# Antibody Fv variants against ferredoxin

Target, ferredoxin: MIKYNILHYKEDCISCGACAAICPDFWEMDEEGMAHLKESHKVEDHWERQINSEDSRARNQEAAEACPVNIIKLQKID

Starting Fv, numbered sequentially along each chain: VH: QVQLVQSGAEVKKPGASVKVSCKASGYSFTRAYFNWMRQAPGQGLEWMGWILAYNADTKYADKFQGRVTFTLDTSISTAYMELSRLRSDDTAVYYCARNKDYKPAFAYWGQGTLVTVSS VL: DVVMTQSPLSLPVTLGQPASISCRSSQSLLKSEGANRLHWYLQKPGQSPQLLIYKGSKRDSGVPDRFSGSGSGTDFTLKISRVEAEDVGVYYCMQNLKMPITFGQGTKLEIK

Co-folded model of the target and the binder:
């Protein structure tokens, strides 16, 4: 069973919309034009959401690779 | 080390177009956004817009909307800026710049391209 | 558009003395996420701009520690603790929180 934590350092977002276009099930643009990870919660200086399927990991990996400021991280949970 | 090398100076007549190239080396081309600025002689910096290297999506400053086009050629790691219907007040040094990993600020700048528009 | 206002516009400084440059934005550069999307560049004579400070206070790699940035919201300051001859040029602040991206008018630092 695969468990990952998606981390998003939202404050550094440049409002390009790439993540939301690639992976709209997980990513949306908020009213201030910043990308937001759906169903995430704020932890200190970033937002987090757990996922537990390879499909979700792969789709969010694509969103992470498209981010021009590289503020989307996938962190394996043991 | 990332380097941005721009095309050479150009002299144009009013009403013409100019296309400036910006070749990137030393880093993955597709994990960045490229910004274009200009600087008229003796003046400050003015942002013209950006293009995403991943998918070529663009954002243009309203002042240049309809006159400027940004493009990419990923096979040669090159970004392009084309400005049409040139006027004498388009005389400036044009810069490309891009971010460094994990930073929204412009860490790498091209050497600049002087475009002179004179009748 | 967010207007970035720098002061002073001309800054003659004696070598080895401190220098301070102010940048004020017409709108807060903080959002609900607390970001200070304010950056400082130096353009040395005949050169392209180079990044000094990003996000208000973070030095870019290779930038000497005599350069520091402070401030938040609308009021930001760049300080040079001891000015050296290589510090001559025009300093620009830039905001990239709100589109369009805008620069201050520049502060020309000269050795007197």
């Amino acid at each position: 069973m695969i468990k990952y934590n998606i981390l998003h350092y939202k404050e550094d977002c440049i409002s390009c919309g790439a993540c939301a276009a690639i992976c709209p099930d997980f990513w949306e643009m908020d009213e201030e034009g910043m990308a937001h990870l759906k169903e995430s919660h704020k932890v200190e200086d970033h937002w987090e959401r757990q996922i537990n399927s390879e499909d979700s990991r792969a789709r969010n990996q694509e969103a992470a690779e498209a981010c021009p400021v590289n503020i989307i991280k996938l962190q394996k949970i043991d | 080390q990332v380097q941005l090398v721009q095309s050479g100076a150009e002299v144009k007549k009013p009403g013409a177009s100019v296309k400036v190239s910006c070749k990137a080396s030393g880093y993955s081309f597709t994990r960045a956004y490229f910004n274009w600025m200009r600087q008229a002689p003796g003046q400050g910096l003015e942002w013209m817009g950006w293009i995403l290297a991943y998918n070529a999506d663009t954002k243009y400053a309203d002042k240049f909307q309809g006159r400027v086009t940004f493009t990419l050629d990923t096979s040669i790691s090159t970004a392009y800026m084309e400005l049409s219907r040139l006027r004498s007040d388009d005389t400036a040094v044009y810069y490309c710049a891009r971010n460094k990993d994990y930073k929204p600020a412009f860490a790498y700048w091209g050497q600049g391209t002087l475009v002179t528009v004179s009748s | 558009d967010v207007v970035m206002t720098q002061s002073p516009l001309s800054l003659p400084v004696t070598l080895g003395q401190p220098a301070s440059i102010s940048c004020r934005s017409s709108q807060s550069l903080l959002k609900s996420e607390g970001a200070n999307r304010l950056h400082w560049y130096l353009q040395k004579p005949g050169q392209s701009p180079q990044l000094l400070i990003y996000k208000g206070s973070k030095r870019d790699s290779g930038v000497p520690d005599r350069f520091s940035g402070s401030g938040s919201g609308t009021d930001f300051t760049l300080k040079i603790s001891r000015v050296e001859a290589e510090d001559v040029g025009v300093y620009y602040c830039m905001q990239n929180l709100k589109m369009p991206i805008t620069f201050g008018q520049g502060t020309k630092l000269e050795i007197k």

All structures and binding effects described here were predicted computationally, and none was measured.

## Round 1

Heavy R31Y (CDR-H1) was paired with heavy W50I (CDR-H2). The arginine had hydrogen-bonded to target N70, and the tryptophan had rested against target C16. Relative to the starting baseline, the pair was predicted to be highly detrimental to binding. No reliable pose emerged, neither change could be blamed individually, and both were dropped.

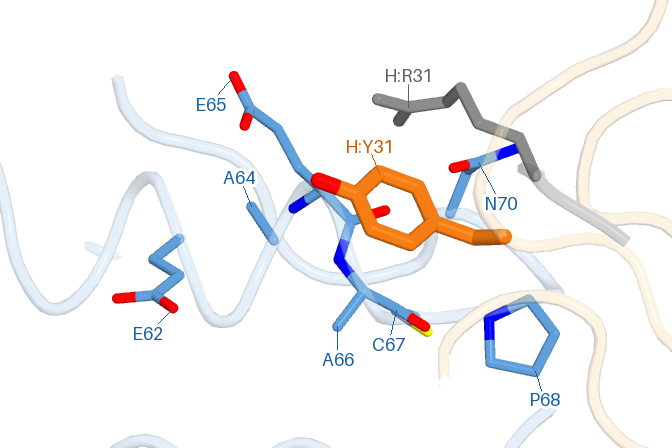
Heavy R31Y overlaid on the baseline pose near target N70, with the old side chain gray, the new one orange and target residues blue. Dashes in these pictures mark polar contacts in a single prediction; the discussion ignores those that don't recur across predictions.

## Round 2

Heavy T30K (CDR-H1) came with light K31N (CDR-L1). The threonine had made no stable contact, while the lysine had hydrogen-bonded to the backbone of target E32. With both in place, predicted binding was much stronger, and the variant became the baseline.

Heavy K30 formed a salt bridge with target E65. Light N31 hydrogen-bonded to the target E11 backbone and touched target M34. Either the new charge pair or the shorter side chain's fit could have accounted for the gain.

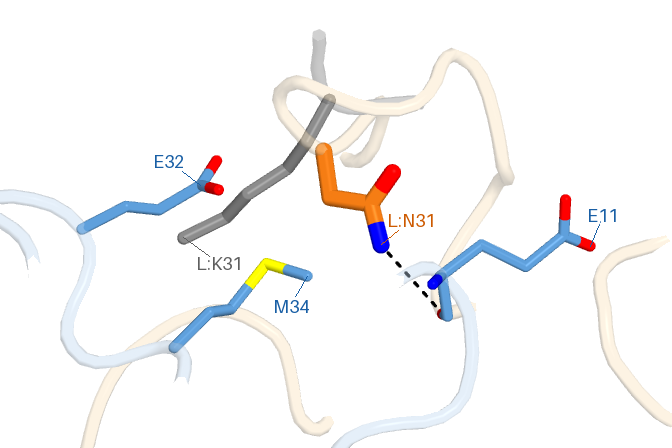
Light K31N beside target E11, E32 and M34.

## Round 3

The changes were light S32G (CDR-L1) and light L97H (CDR-L3). The serine had hydrogen-bonded through backbone and side chain to target E32, which the leucine only grazed. The result was a binder predicted to be on par with the baseline, which stayed.

Light G32 kept the backbone bond and light H97 leaned on target E32, while heavy R31 lost its bond to target N70. Gains and losses may have cancelled.

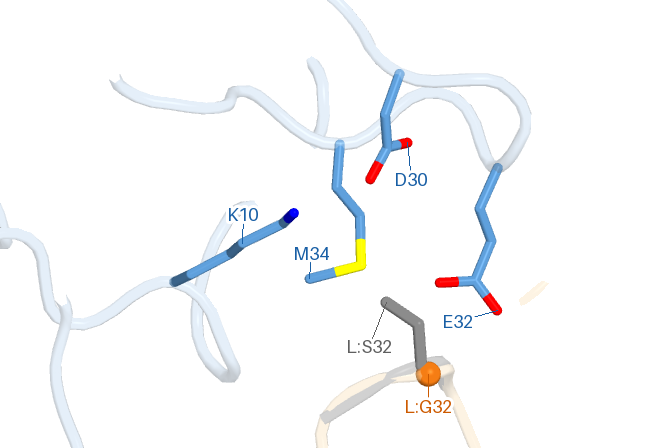
Light S32G near target E32 and M34.

## Round 4

Light A35E replaced a CDR-L1 alanine that had sat against target E11. It was predicted to be a major setback and was discarded. The variant had no dependable pose, but a carboxylate beside target E11 and D12 would plausibly be repelled.

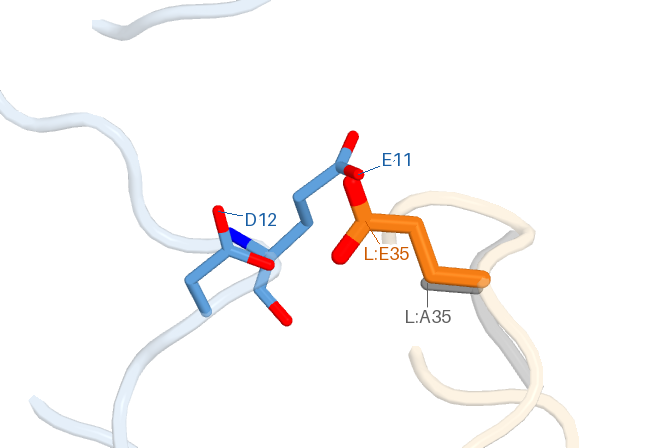
Light A35E overlaid on the baseline pose beside target E11 and D12.

## Round 5

Heavy R31M was combined with light S32H. The arginine had contacted target E65, A66 and C67 and hydrogen-bonded to N70; the serine had bonded to target E32. Set against the baseline, the variant was a weaker predicted binder and was not kept.

Heavy M31 touched only target N70, and light H32 kept the backbone bond to target E32. Heavy Y54 gained a bond to target E62, while light N31 left target M34. Losing arginine's long polar reach was a plausible cause, though it was not isolated.

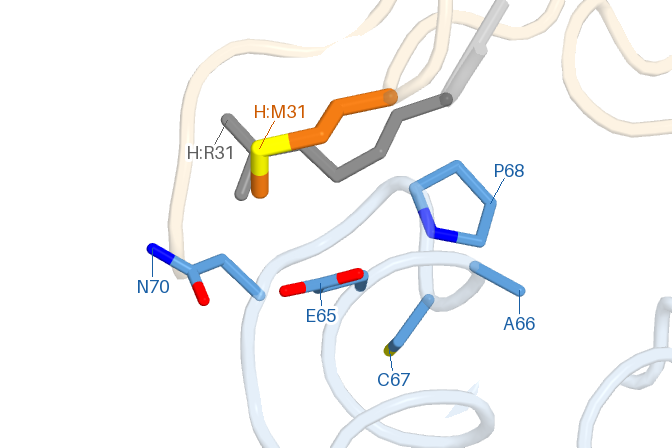
Heavy R31M with target E65, A66, C67 and N70.

## Round 6

Heavy Y54P (CDR-H2) accompanied heavy P104A (CDR-H3). The tyrosine had lain against target I22 and A66, and the proline against target D12. Predicted binding was sharply down, so the baseline stood.

Heavy P54 only brushed target E65, and heavy A104 scarcely reached target D12 and I14. Heavy Y33 shifted from target P68 to V69 and heavy W50 lost target C16, although heavy R31 gained a bond to the target A64 backbone. Lost packing or altered loop shapes may have been responsible.

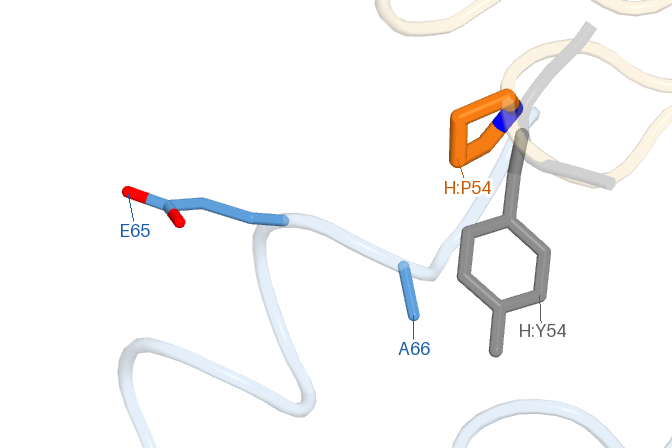
Heavy Y54P near target E65 and A66, with the earlier binder overlaid on the new pose.

## Round 7

Heavy N99H changed a CDR-H3 residue that had touched target I14 and V69. It was predicted to benefit binding and entered the baseline. Histidine touched the same residues, so the contacts alone did not explain the gain. Its ring may have filled this hydrophobic spot better than the small amide.

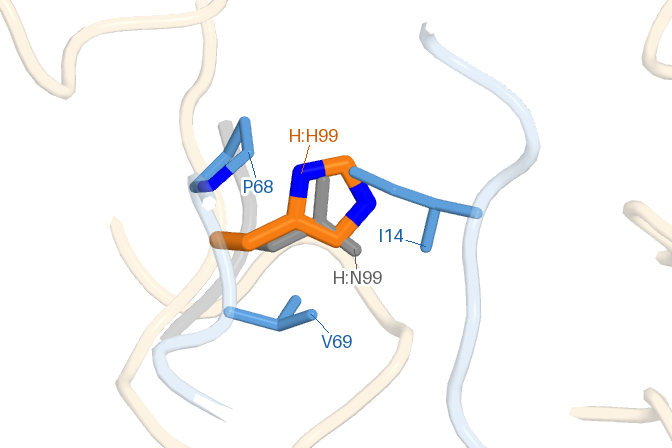
Heavy N99H with target I14, P68 and V69.

## Round 8

Heavy P104E replaced the CDR-H3 proline resting on target D12. With glutamate in place, predicted binding was far weaker, and the change was rejected. No trustworthy pose was obtained. Repulsion from target D12 was plausible, as was the loss of proline's constraint on the loop, which would also fit round 6.

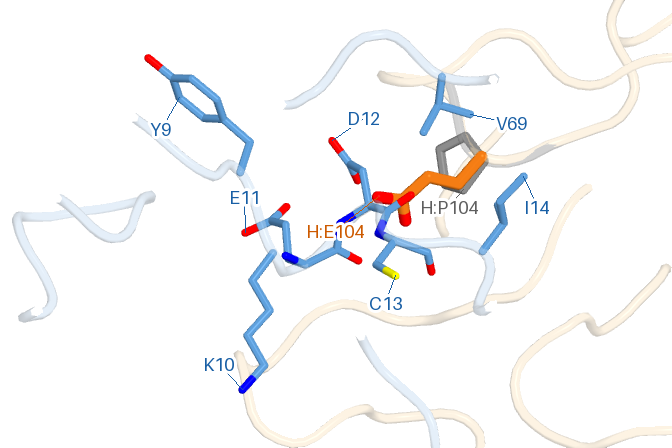
Heavy P104E overlaid on the baseline pose near target E11, D12 and I14.

## Round 9

Light N31M and light S32M altered neighboring CDR-L1 residues. The asparagine had bonded to the target E11 backbone and touched M34; the serine had bonded to target E32. The variant was modelled as a comparable binder, and the baseline held.

Light M31 lay against target E11 and M34, and light M32 against target E32, keeping its backbone bond. Packing apparently could stand in for the side-chain hydrogen bonds.

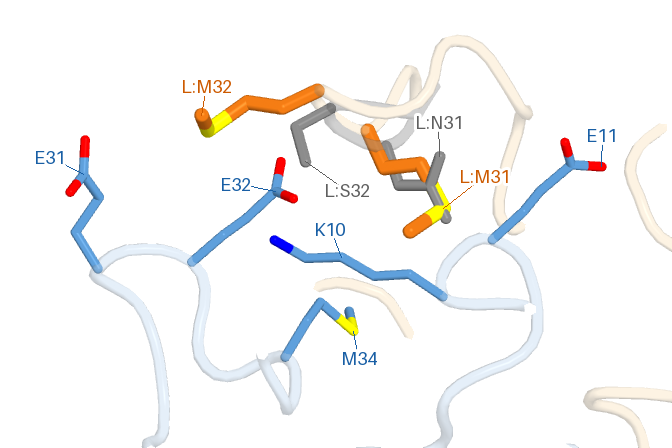
Light N31M and S32M near target E11, E32 and M34.

## Round 10

Heavy Y33L (CDR-H1) was paired with heavy Y102F (CDR-H3). Heavy Y33 had covered target I14, C16 and P68. Heavy Y102 had touched target N70, hydrogen-bonded to K73 and shared a backbone-to-backbone bond with V69. The pair was a predicted improvement and was carried forward.

Heavy L33 kept the same partners. Heavy F102 retained the backbone bond and settled against target Y9, I71 and K73, while heavy W50 gained target S15. Removing the hydroxyl may have suited these partly hydrophobic surroundings, but neither change was tested alone.

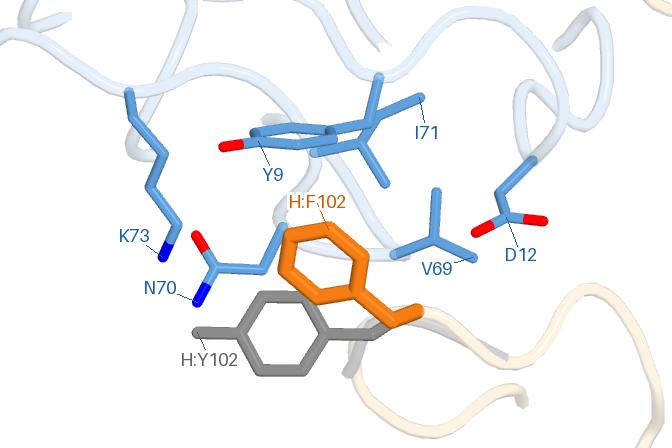
Heavy Y102F among target Y9, V69, I71 and K73.

## Round 11

Heavy Y27H (CDR-H1) came with heavy H99W. The tyrosine had skimmed target P68 and N70, and the histidine had met target I14 and V69. Against the baseline, this was a weaker predicted binder and was dropped.

Heavy H27 had no lasting contact, heavy W99 kept the histidine's partners, and heavy R31 lost its packing against target C67 and P68. Tryptophan may have been too bulky, or heavy Y27 may have supported its loop.

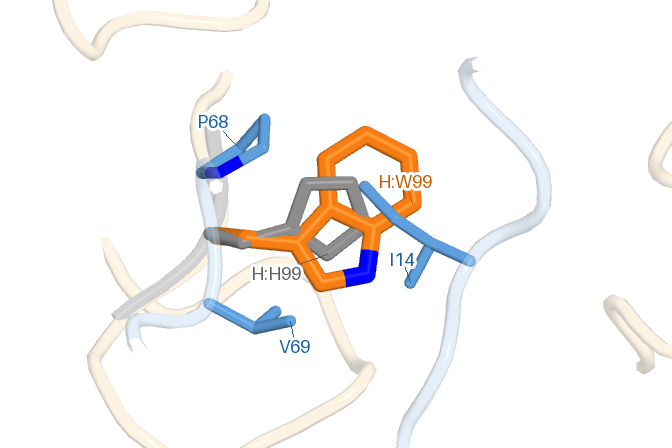
Heavy H99W with target I14, P68 and V69.

## Round 12

Light N31H replaced the asparagine that had bonded to the target E11 backbone and touched M34. Predicted binding was flat, and asparagine stayed. Histidine preserved both interactions, probably explaining the tie, and also pressed against target E11. Light K55 moved its packing from target D12 to E11.

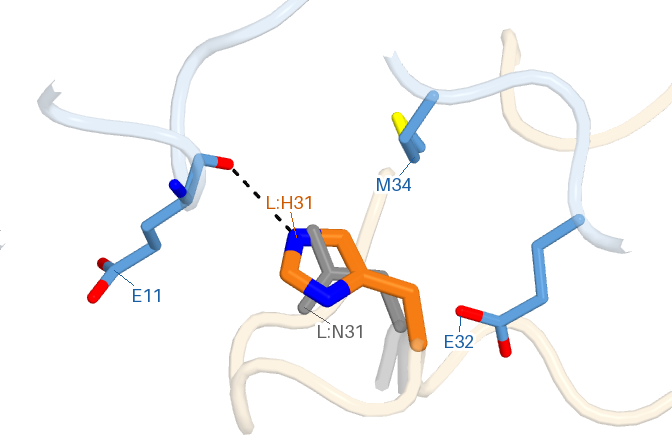
Light N31H beside target E11, E32 and M34.

## Round 13

Heavy H99Y exchanged the ring lying against target I14 and V69. It was predicted to be neutral for binding and was not adopted. Tyrosine kept both contacts, although light K55 no longer rested on target D12. The site seemed to accept either ring.

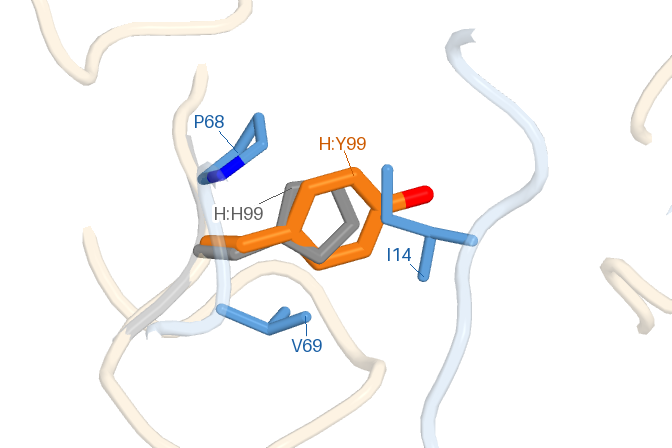
Heavy H99Y with target I14, P68 and V69.

## Round 14

Light E33Y and light A35Y were made in CDR-L1. The glutamate had formed a salt bridge with target K42, hydrogen-bonded to W47 and touched K10 and E11; the alanine had touched target E11. With both tyrosines in place, predicted binding was weaker, and neither was kept.

Light Y33 hydrogen-bonded to target K10 and D30 and met M34, while light Y35 stayed against target E11. Light N31 lost its interactions with target E11 and M34, and light K55 its packing against target D12. The new bonds apparently did not repay the losses.

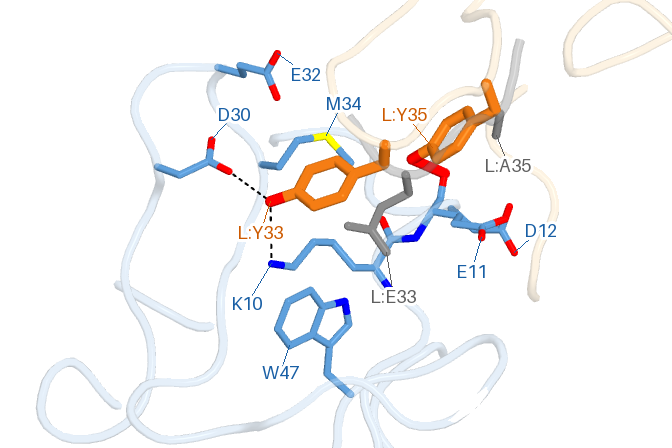
Light E33Y and A35Y near target K10, E11, D30 and W47.

## Round 15

Light E33Y was made alone, replacing the glutamate that had engaged target K42 and W47. It gave a poorer predicted binder, and the baseline remained. Tyrosine again bonded to target K10 and D30, and light N31 again lost target M34. This change sufficed for a decline, probably through losing the salt bridge and the bond to target W47.

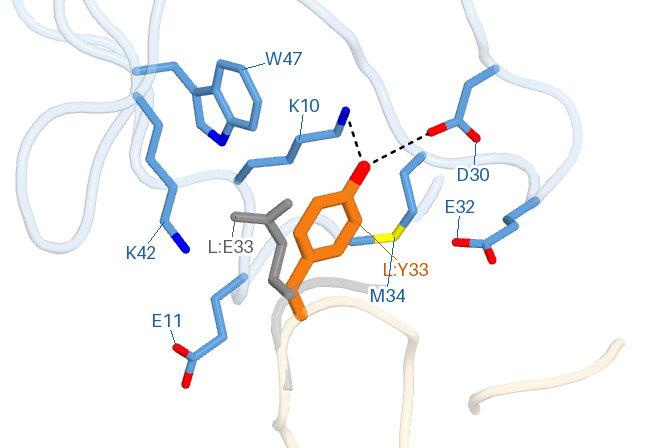
Light E33Y near target K10, D30, K42 and W47.

## What the predictions favored

The best design came from round 10 and was predicted to bind far better than the start. It carried heavy T30K, Y33L, N99H and Y102F, plus light K31N.

Final Fv: VH: QVQLVQSGAEVKKPGASVKVSCKASGYSFKRALFNWMRQAPGQGLEWMGWILAYNADTKYADKFQGRVTFTLDTSISTAYMELSRLRSDDTAVYYCARHKDFKPAFAYWGQGTLVTVSS VL: DVVMTQSPLSLPVTLGQPASISCRSSQSLLNSEGANRLHWYLQKPGQSPQLLIYKGSKRDSGVPDRFSGSGSGTDFTLKISRVEAEDVGVYYCMQNLKMPITFGQGTKLEIK

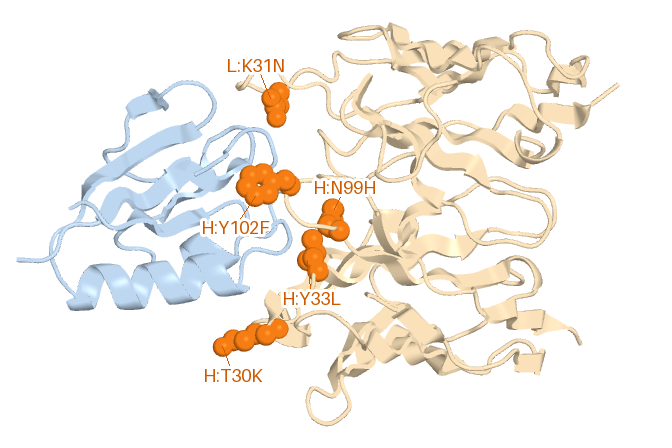
The final complex, with ferredoxin pale blue, the binder pale orange and side chains differing from the start as orange spheres.

On the heavy chain, the predictions favored histidine or tyrosine at 99 against target I14 and V69. Hydrophobic heavy L33 and F102 were favored as a pair, facing target I14, C16 and P68, and target Y9 and I71, respectively. Heavy R31, W50, Y54 and P104 were best retained for hydrogen bonding and packing, although only the proline was changed alone. Heavy K30 was favored together with light N31, but its salt bridge was not among the final contacts.

On the light chain, the predictions favored glutamate at 33, facing target K42 and W47. Light 31 accepted asparagine, histidine or methionine, and light 32 kept its backbone bond with every side chain tried. The clearest things to avoid were acidic residues at light 35 or heavy 104, near target E11 and D12, and paired changes that removed the aromatic rings from CDR-H2.